Side-chain preferences in a minibinder for a PilZ domain protein

The target was a PilZ domain-containing protein from Gammaproteobacteria. Its site spanned several strands and their adjoining loops, a largely polar surface rich in arginine.

Target sequence: MRQHDRIAFRSMFRIRVHDAASGALIGYAADVSESGLKLRCDVLLEVDSLLDLRLRMRDREDRMRVAEVKMRCVWARENAQTGQYEAGLKLELPSVTFNELMNELRAGRRTPAPG

Starting binder, 75 residues: PEPGQRAIQQALLDLQEDLEDQLFELLVYIQTTMKSPAFKRAHSKGEQAATQAGMMAQKRGFKAAIAAVKRLRAQ

A model of the two together, with the target as the first chain:
């Protein structure tokens, strides 16, 4: 049994979180809700900082889906087990593209192809 | 124009993003599987420590590979 088969249990919907201005990868979303997300990243974010982010996700057909969001960091902490930082980010403003991304996430989970 | 250079730059970007995604999956595995009660019951403290050390070595390897690819893309 190959090790990469075990890694293939990973979520099909990885959400990459980029700084909107620079395009730099900041981290990945760990949990996503209608009001925000948990971010795993390599830097300790400042609480109350306001971030303009671009969320990138490939859907099941390998098409890039993008959401533009403005989020406020409401908490941040170190995860000692991984050596990464985590942050709770909350939508500062409603985002149509974020809602569309959430709809794609829900739609992809409802219709997994058997083969 | 150089179609071959564009293809190489795209391949390096694809490689970078694949390595970044694999690193992410490793960290998710560490957080969700190695912290689970089932994993802790199935493995001794020594086995848990050895597994974590191996995963942290893999993490360092992915980070080094990503840095190397970024340097190649910058050339």
């Amino acid at each position: 049994m190959r090790q990469h088969d075990r890694i293939a249990f990973r979520s099909m919907f990885r959400i990459r979180v980029h700084d909107a201005a620079s395009g730099a990868l900041i981290g990945y979303a760990a949990d996503v809700s209608e009001s925000g997300l948990k971010l795993r990243c390599d830097v300790l974010l400042e609480v109350d900082s306001l971030l303009d982010l671009r969320l990138r996700m490939r859907d099941r057909e390998d098409r890039m889906r993008v959401a533009e969001v403005k989020m406020r960091c409401v908490w941040a902490r170190e995860n000692a087990q991984t050596g990464q930082y985590e942050a709770g980010l909350k939508l500062e403003l409603p985002s149509v593209t974020f809602n569309e991304l959430m709809n794609e996430l829900r739609a992809g989970r409802r219709t997994p192809a058997p083969g | 124009p150089e179609p071959g250079q564009r293809a190489i730059q795209q391949a390096l970007l694809d490689l970078q993003e694949d390595l970044e995604d694999q690193l992410f999956e490793l960290l998710v595995y560490i957080q969700t599987t190695m912290k689970s009660p089932a994993f802790k019951r199935a493995h001794s403290k020594g086995e848990q420590a050895a597994t974590q050390a191996g995963m942290m070595a893999q993490k360092r390897g992915f980070k080094a590979a990503i840095a190397a690819v970024k340097r190649l893309r910058a050339q």

Every structure and binding outcome here was computed, and none was measured.

The binder laid helix 1 across the site, with its Glu17, Glu20, Asp21 and Glu25 facing target arginines. Helix 3 reached the target's Gln81, Thr82 and Asp42. Each mutant was built on, and compared with, the best design so far, called the incumbent.

The first mutant was E17A+F24D+K63E. Binder Glu17 had rested on target Arg16 and formed a salt bridge with Arg56. Binder Phe24 had lain against target Arg14 and Tyr28, and binder Lys63 had paired with target Asp42. This variant was predicted to bind worse and had no reliable pose. Lost charge pairs or lost ring packing could each have been responsible.

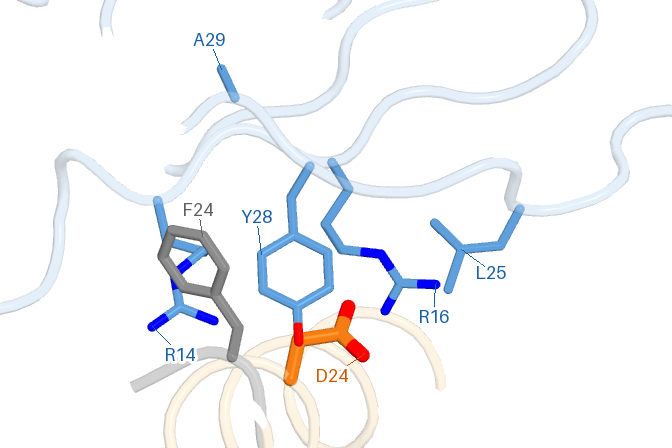
F24D beside target Arg14 and Tyr28, with the old side chain gray, the new one orange and target residues blue. Only one of the repeated predictions is pictured each time, with dashes for its possible hydrogen bonds; the text counts only contacts that most of the models share.

E17L changed only the glutamate that met target Arg16 and Arg56. Computed binding came out weaker than for the incumbent, and the binder's placement was uncertain. Leucine offers packing but no charge, which suggested that packing alone was insufficient here.

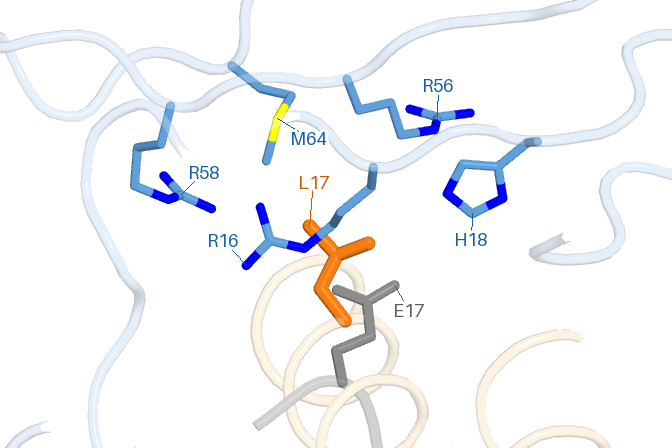
E17L near target Arg16, His18 and Arg56.

M56Y replaced the helix 3 methionine that leaned on target Thr82. In the incumbent, it seemed unfavorable to predicted binding. No dependable pose emerged, but a rigid ring may have fitted this loop less easily than a flexible chain.

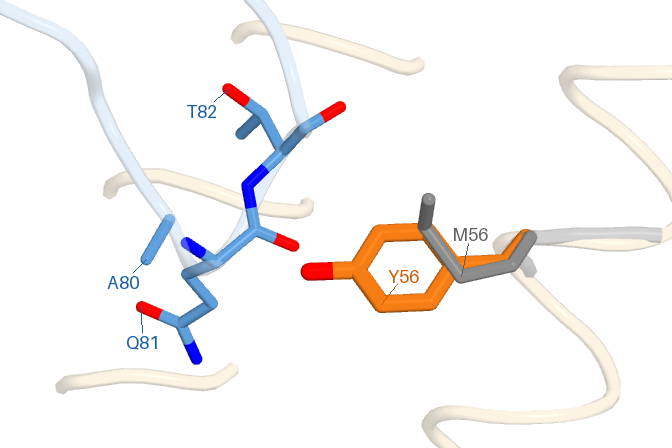
M56Y laid onto the earlier design's pose, near target Gln81 and Thr82.

E25Y+L27S+I30T altered helix 1, where Glu25 had paired with target Arg10 and Arg14, Leu27 had touched target Gln84, and Ile30 had grazed target Gln81 and Thr82. The mutant was expected to bind worse. Without a trustworthy pose, the cost of losing a charge could not be separated from that of shrinking two nonpolar side chains.

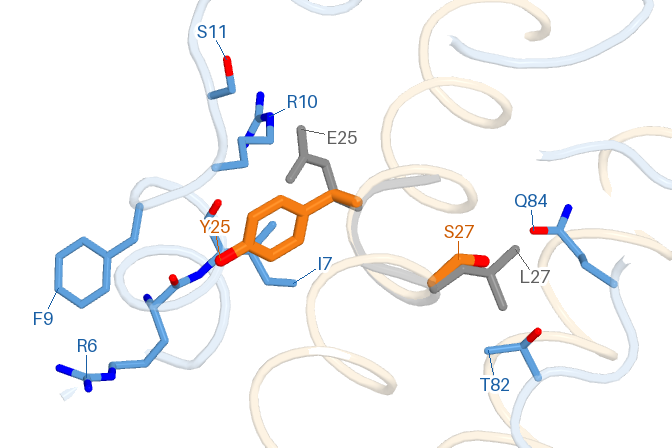
E25Y+L27S laid onto the earlier design's pose, near target Arg10, Thr82 and Gln84.

D21S+L27S+I30Y changed the same leucine and isoleucine along with binder Asp21, which had bridged target Arg14 and Arg16 and hydrogen-bonded to Tyr28. Modelled binding was weaker than the incumbent's, with no settled pose. Serine cannot form those salt bridges, though its companions may have contributed.

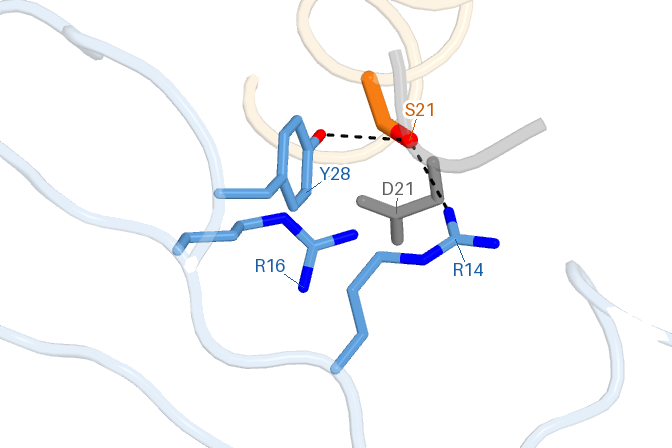
D21S among target Arg14, Arg16 and Tyr28.

E17D shortened the acid facing target Arg16 and Arg56 by one methylene group. The substitution appeared unfavorable to computed binding and left the pose unresolved. Since the charge was unchanged, reach probably mattered, as might aspartate's lower helix propensity. The starting design remained the incumbent.

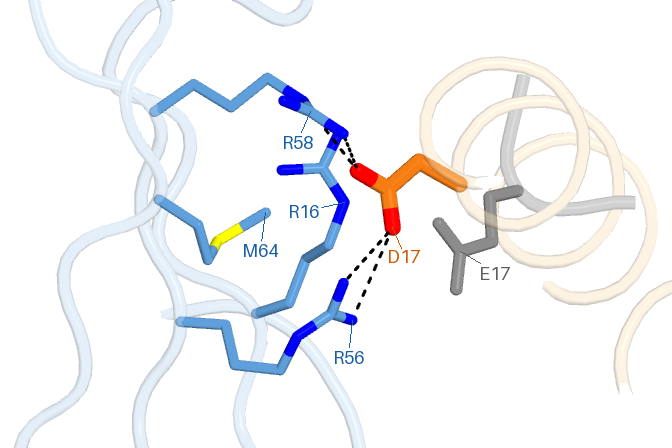
E17D near target Arg16 and Arg56.

In F24H+S36D+M56E, the binder's Phe24 had contacted target Arg14 and Tyr28, its loop residue Ser36 had lacked a steady partner, and its Met56 had touched target Thr82. This mutant was predicted to bind far better and became the incumbent. Binder His24 kept the ring's partners, Asp36 and Glu56 made no lasting contact, and Gln52 lost its hydrogen bond to the backbone of target Gln81. These contacts did not explain the gain. A smaller polar ring or added negative charge may have suited the basic site.

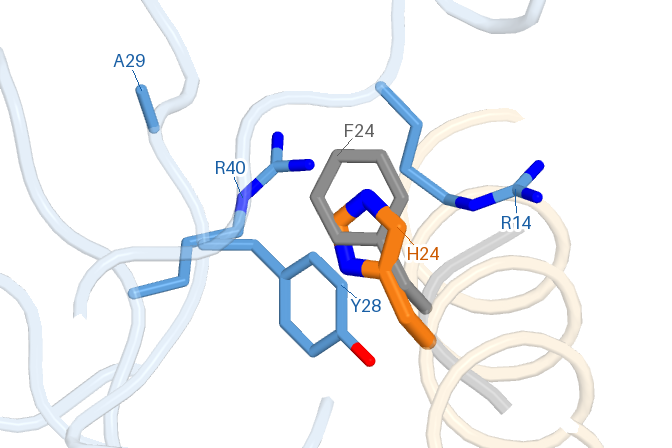
F24H beside target Arg14, Tyr28 and Arg40.

D21P removed the aspartate linking target Arg14, Arg16 and Tyr28. Predicted binding came out far weaker than for the incumbent, and no credible pose remained. Proline lacks both the charge and a backbone amide hydrogen, so it may also have disturbed helix 1.

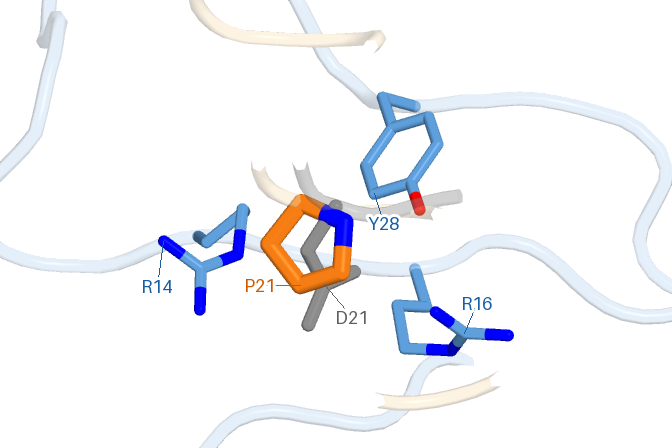
D21P laid onto the earlier design's pose, near target Arg14, Arg16 and Tyr28.

E25S replaced a glutamate then paired with target Arg14. It seemed inconsequential for modelled binding and was not carried forward. The serine only brushed target Arg10 and Arg14. The salt bridge was apparently dispensable, perhaps because binder Asp21 also engaged that arginine partner.

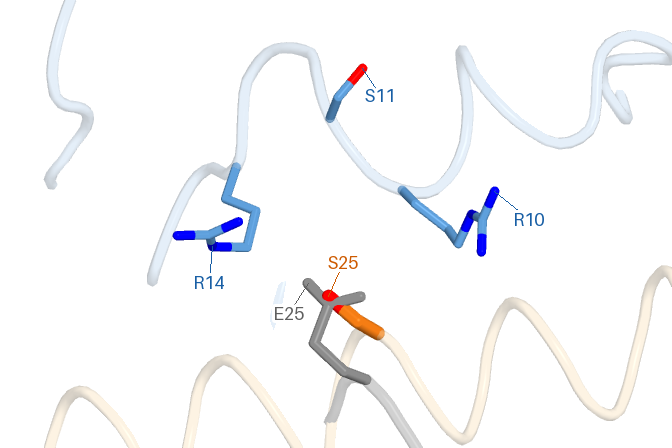
E25S near target Arg10, Ser11 and Arg14.

Q31D changed a helix 1 glutamine that had hydrogen-bonded to target Arg40 and Glu86. The variant was predicted to bind better and took over as incumbent. Binder Asp31 formed a salt bridge with target Arg40, hydrogen-bonded to Asn79 and touched Thr82. These gains presumably outweighed repulsion from the target's nearby Glu86.

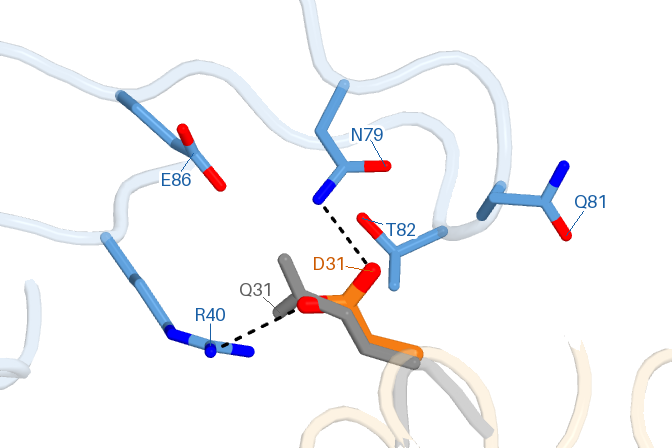
Q31D among target Arg40, Asn79, Thr82 and Glu86.

E56M restored methionine where the binder's glutamate only skimmed target Gln81. Computed binding came out stronger, making this the new incumbent. Binder Met56 again rested on target Thr82, binder Met34 met target Gln81, and binder Lys63 paired with target Asp42. A flexible nonpolar chain probably seated helix 3 better. By inference, the earlier triple mutant owed its gain to F24H, S36D or both.

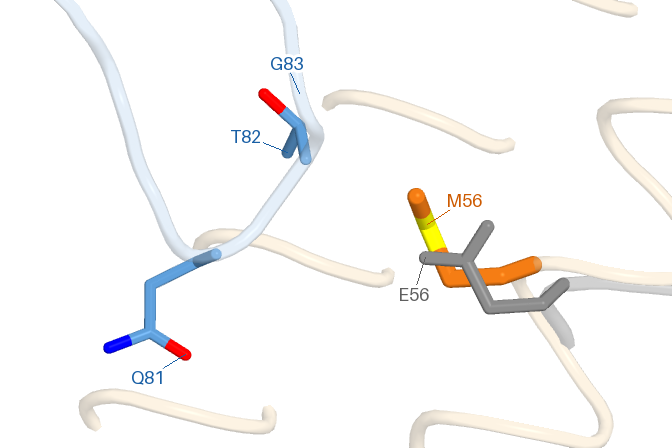
E56M beside target Gln81, Thr82 and Gly83.

D21W put a bulky ring in place of the acid held by target Arg14, Arg16 and Tyr28. It appeared highly unfavorable to predicted binding. The tryptophan lay against target Arg14 and Tyr28 without the old polar bonds. Although binder Gln52 gained a hydrogen bond to target Gln81, binder Glu20 lost its backbone hydrogen bond to target Tyr28, and binder His24 and Glu25 lost their hold on target Arg14. The bulk seemed to have unsettled its neighbors.

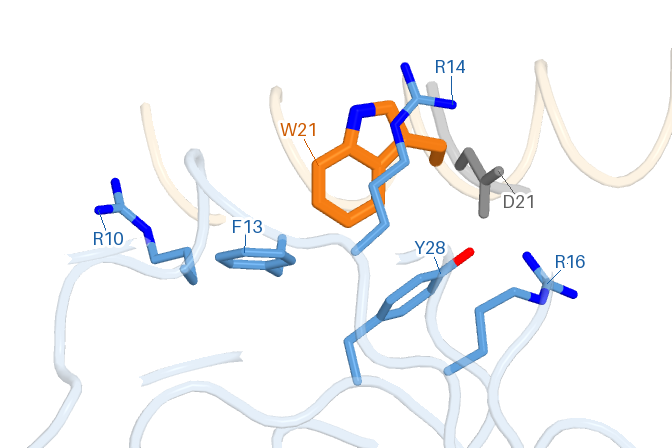
D21W among target Arg14, Arg16 and Tyr28.

E17W replaced a glutamate that by then paired with target Arg16 and Arg56 and made a backbone hydrogen bond with Arg16. The mutant was expected to bind far worse. Its tryptophan spread over target Arg16, His18 and Leu25, while binder Glu20 lost its salt bridge to target Arg16. New packing apparently could not repay the lost charge pairs.

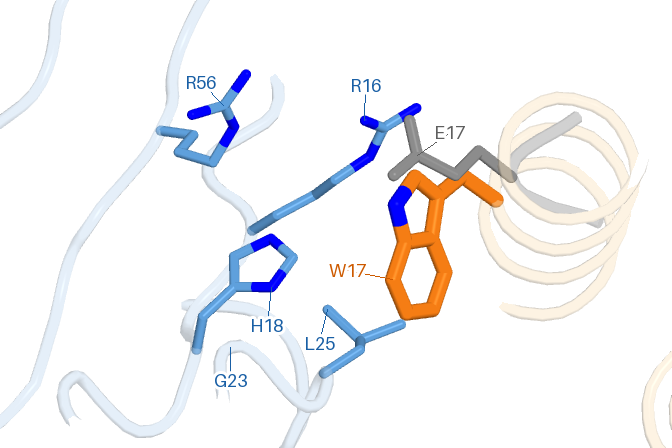
E17W near target Arg16, His18, Leu25 and Arg56.

H24Y enlarged the ring lying against target Arg14 and Tyr28. Modelled binding came out far weaker than for the incumbent, without a reliable placement. Since histidine and phenylalanine had both fitted there, tyrosine may have been too long.

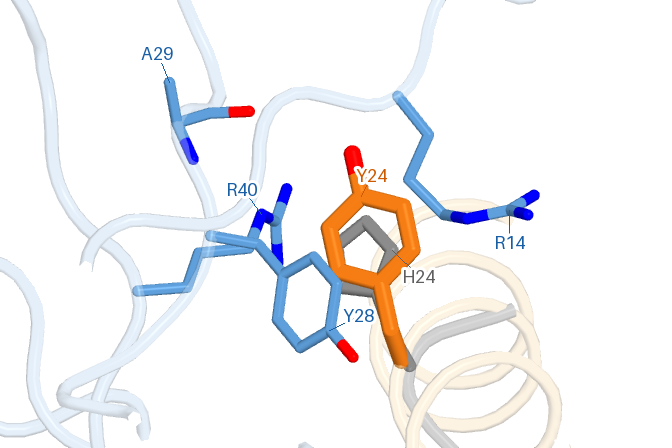
H24Y laid onto the earlier design's pose, near target Arg14, Tyr28 and Arg40.

E17R+E20D+K59L reversed the charge facing target Arg16 and Arg56, shortened the glutamate contacting target Arg16, Leu25 and Tyr28, and removed a lysine hydrogen-bonded to the backbone of target Thr82. The combination seemed very unfavorable to computed binding, and its pose was undetermined. Repulsion between arginines was a plausible cause, but was not isolated.

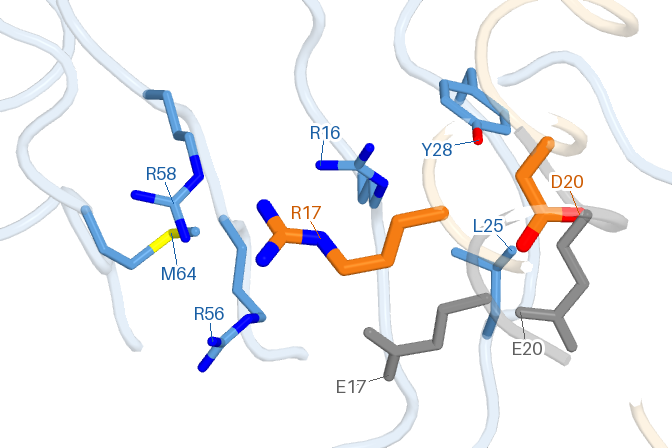
E17R+E20D near target Arg16, Leu25, Tyr28 and Arg56.

D21Q+H24W+L27Q replaced the aspartate and histidine that shared target Arg14 and Tyr28, plus the leucine against target Thr82 and Gln84. This variant was predicted to bind far worse and could not be placed with confidence. Lost charge, crowding and poorer nonpolar packing may all have contributed.

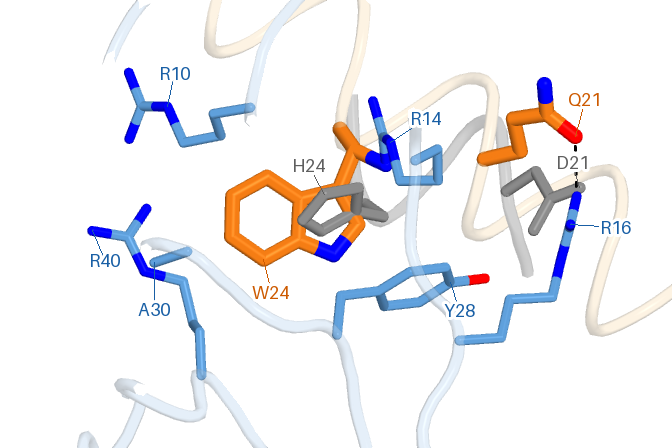
D21Q+H24W near target Arg14, Arg16 and Tyr28.

In E20Q+D31E+Q52M, binder Glu20 had engaged target Arg16, Leu25 and Tyr28, binder Asp31 had held target Arg40 and Asn79, and binder Gln52 had bonded to the backbone of target Gln81. Predicted binding came out far weaker than the incumbent's. The new glutamine and methionine made only packing contacts, whereas binder Glu31 kept the aspartate's partners. Binder Glu17 also lost its packing and backbone bond with target Arg16, and binder Met56 left target Thr82. The lost polar bonds were a likely cause, though no single substitution could be blamed.

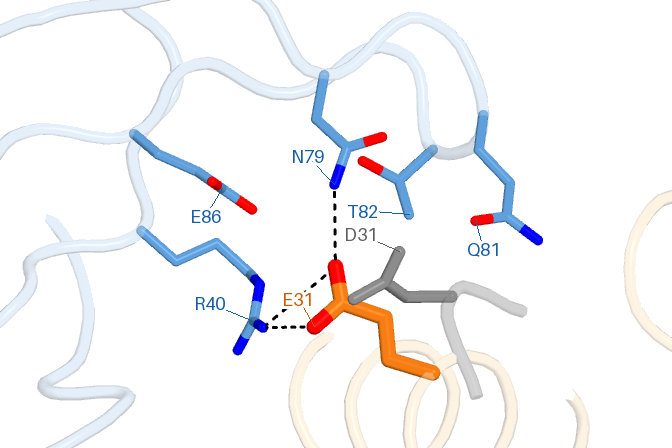
D31E among target Arg40, Asn79, Thr82 and Glu86.

E20Y changed only the glutamate that had a salt bridge to target Arg16, packing with Leu25 and a backbone hydrogen bond to Tyr28. It appeared strongly unfavorable to modelled binding. The tyrosine touched target Leu25 and Tyr28 but made neither polar bond. Binder Glu17 lost its backbone bond to target Arg16, and binder Lys35 parted from target Gln81. Again, a ring seemed a poor exchange for a well-placed acid.

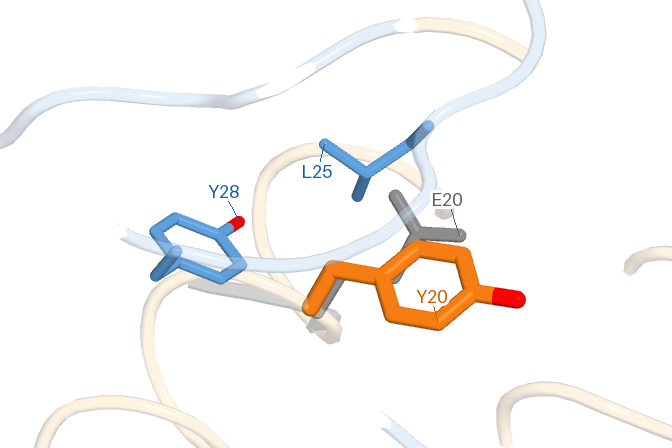
E20Y near target Leu25 and Tyr28, with the old binder laid onto the new pose.

The best design overall carried F24H+Q31D+S36D. It was predicted to bind far better than the start, with a confidently modelled interface.

Final sequence: PEPGQRAIQQALLDLQEDLEDQLHELLVYIDTTMKDPAFKRAHSKGEQAATQAGMMAQKRGFKAAIAAVKRLRAQ

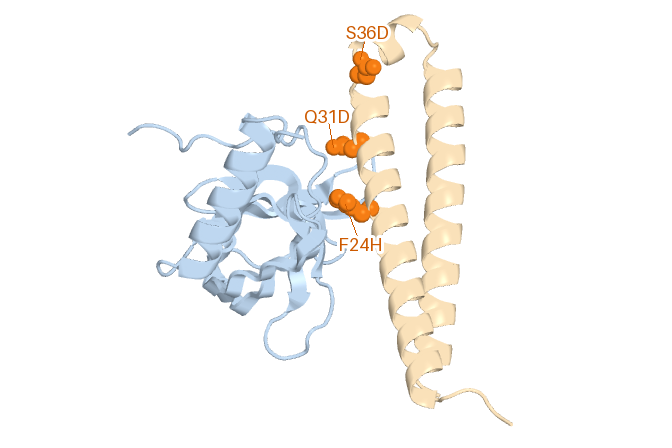
The final complex, with the target pale blue, the binder pale orange and side chains that differ from the start as orange spheres.

The predictions favored an acidic face on binder helix 1, matched to the target's arginines: Glu17 for target Arg16 and Arg56, Glu20 for target Arg16 and Tyr28, Asp21 for target Arg14, Arg16 and Tyr28, and Asp31 for target Arg40 and Asn79. They also favored a compact ring at binder position 24, although histidine's benefit was never separated from that of Asp36, and a flexible methionine at binder position 56 against target Thr82. Binder position 25 tolerated the loss of its charge. The changes to avoid, by these predictions, were removing the acids at binder positions 17, 20 and 21, shortening the one at 17, and placing a large aromatic side chain at any of those three or at 24 or 56.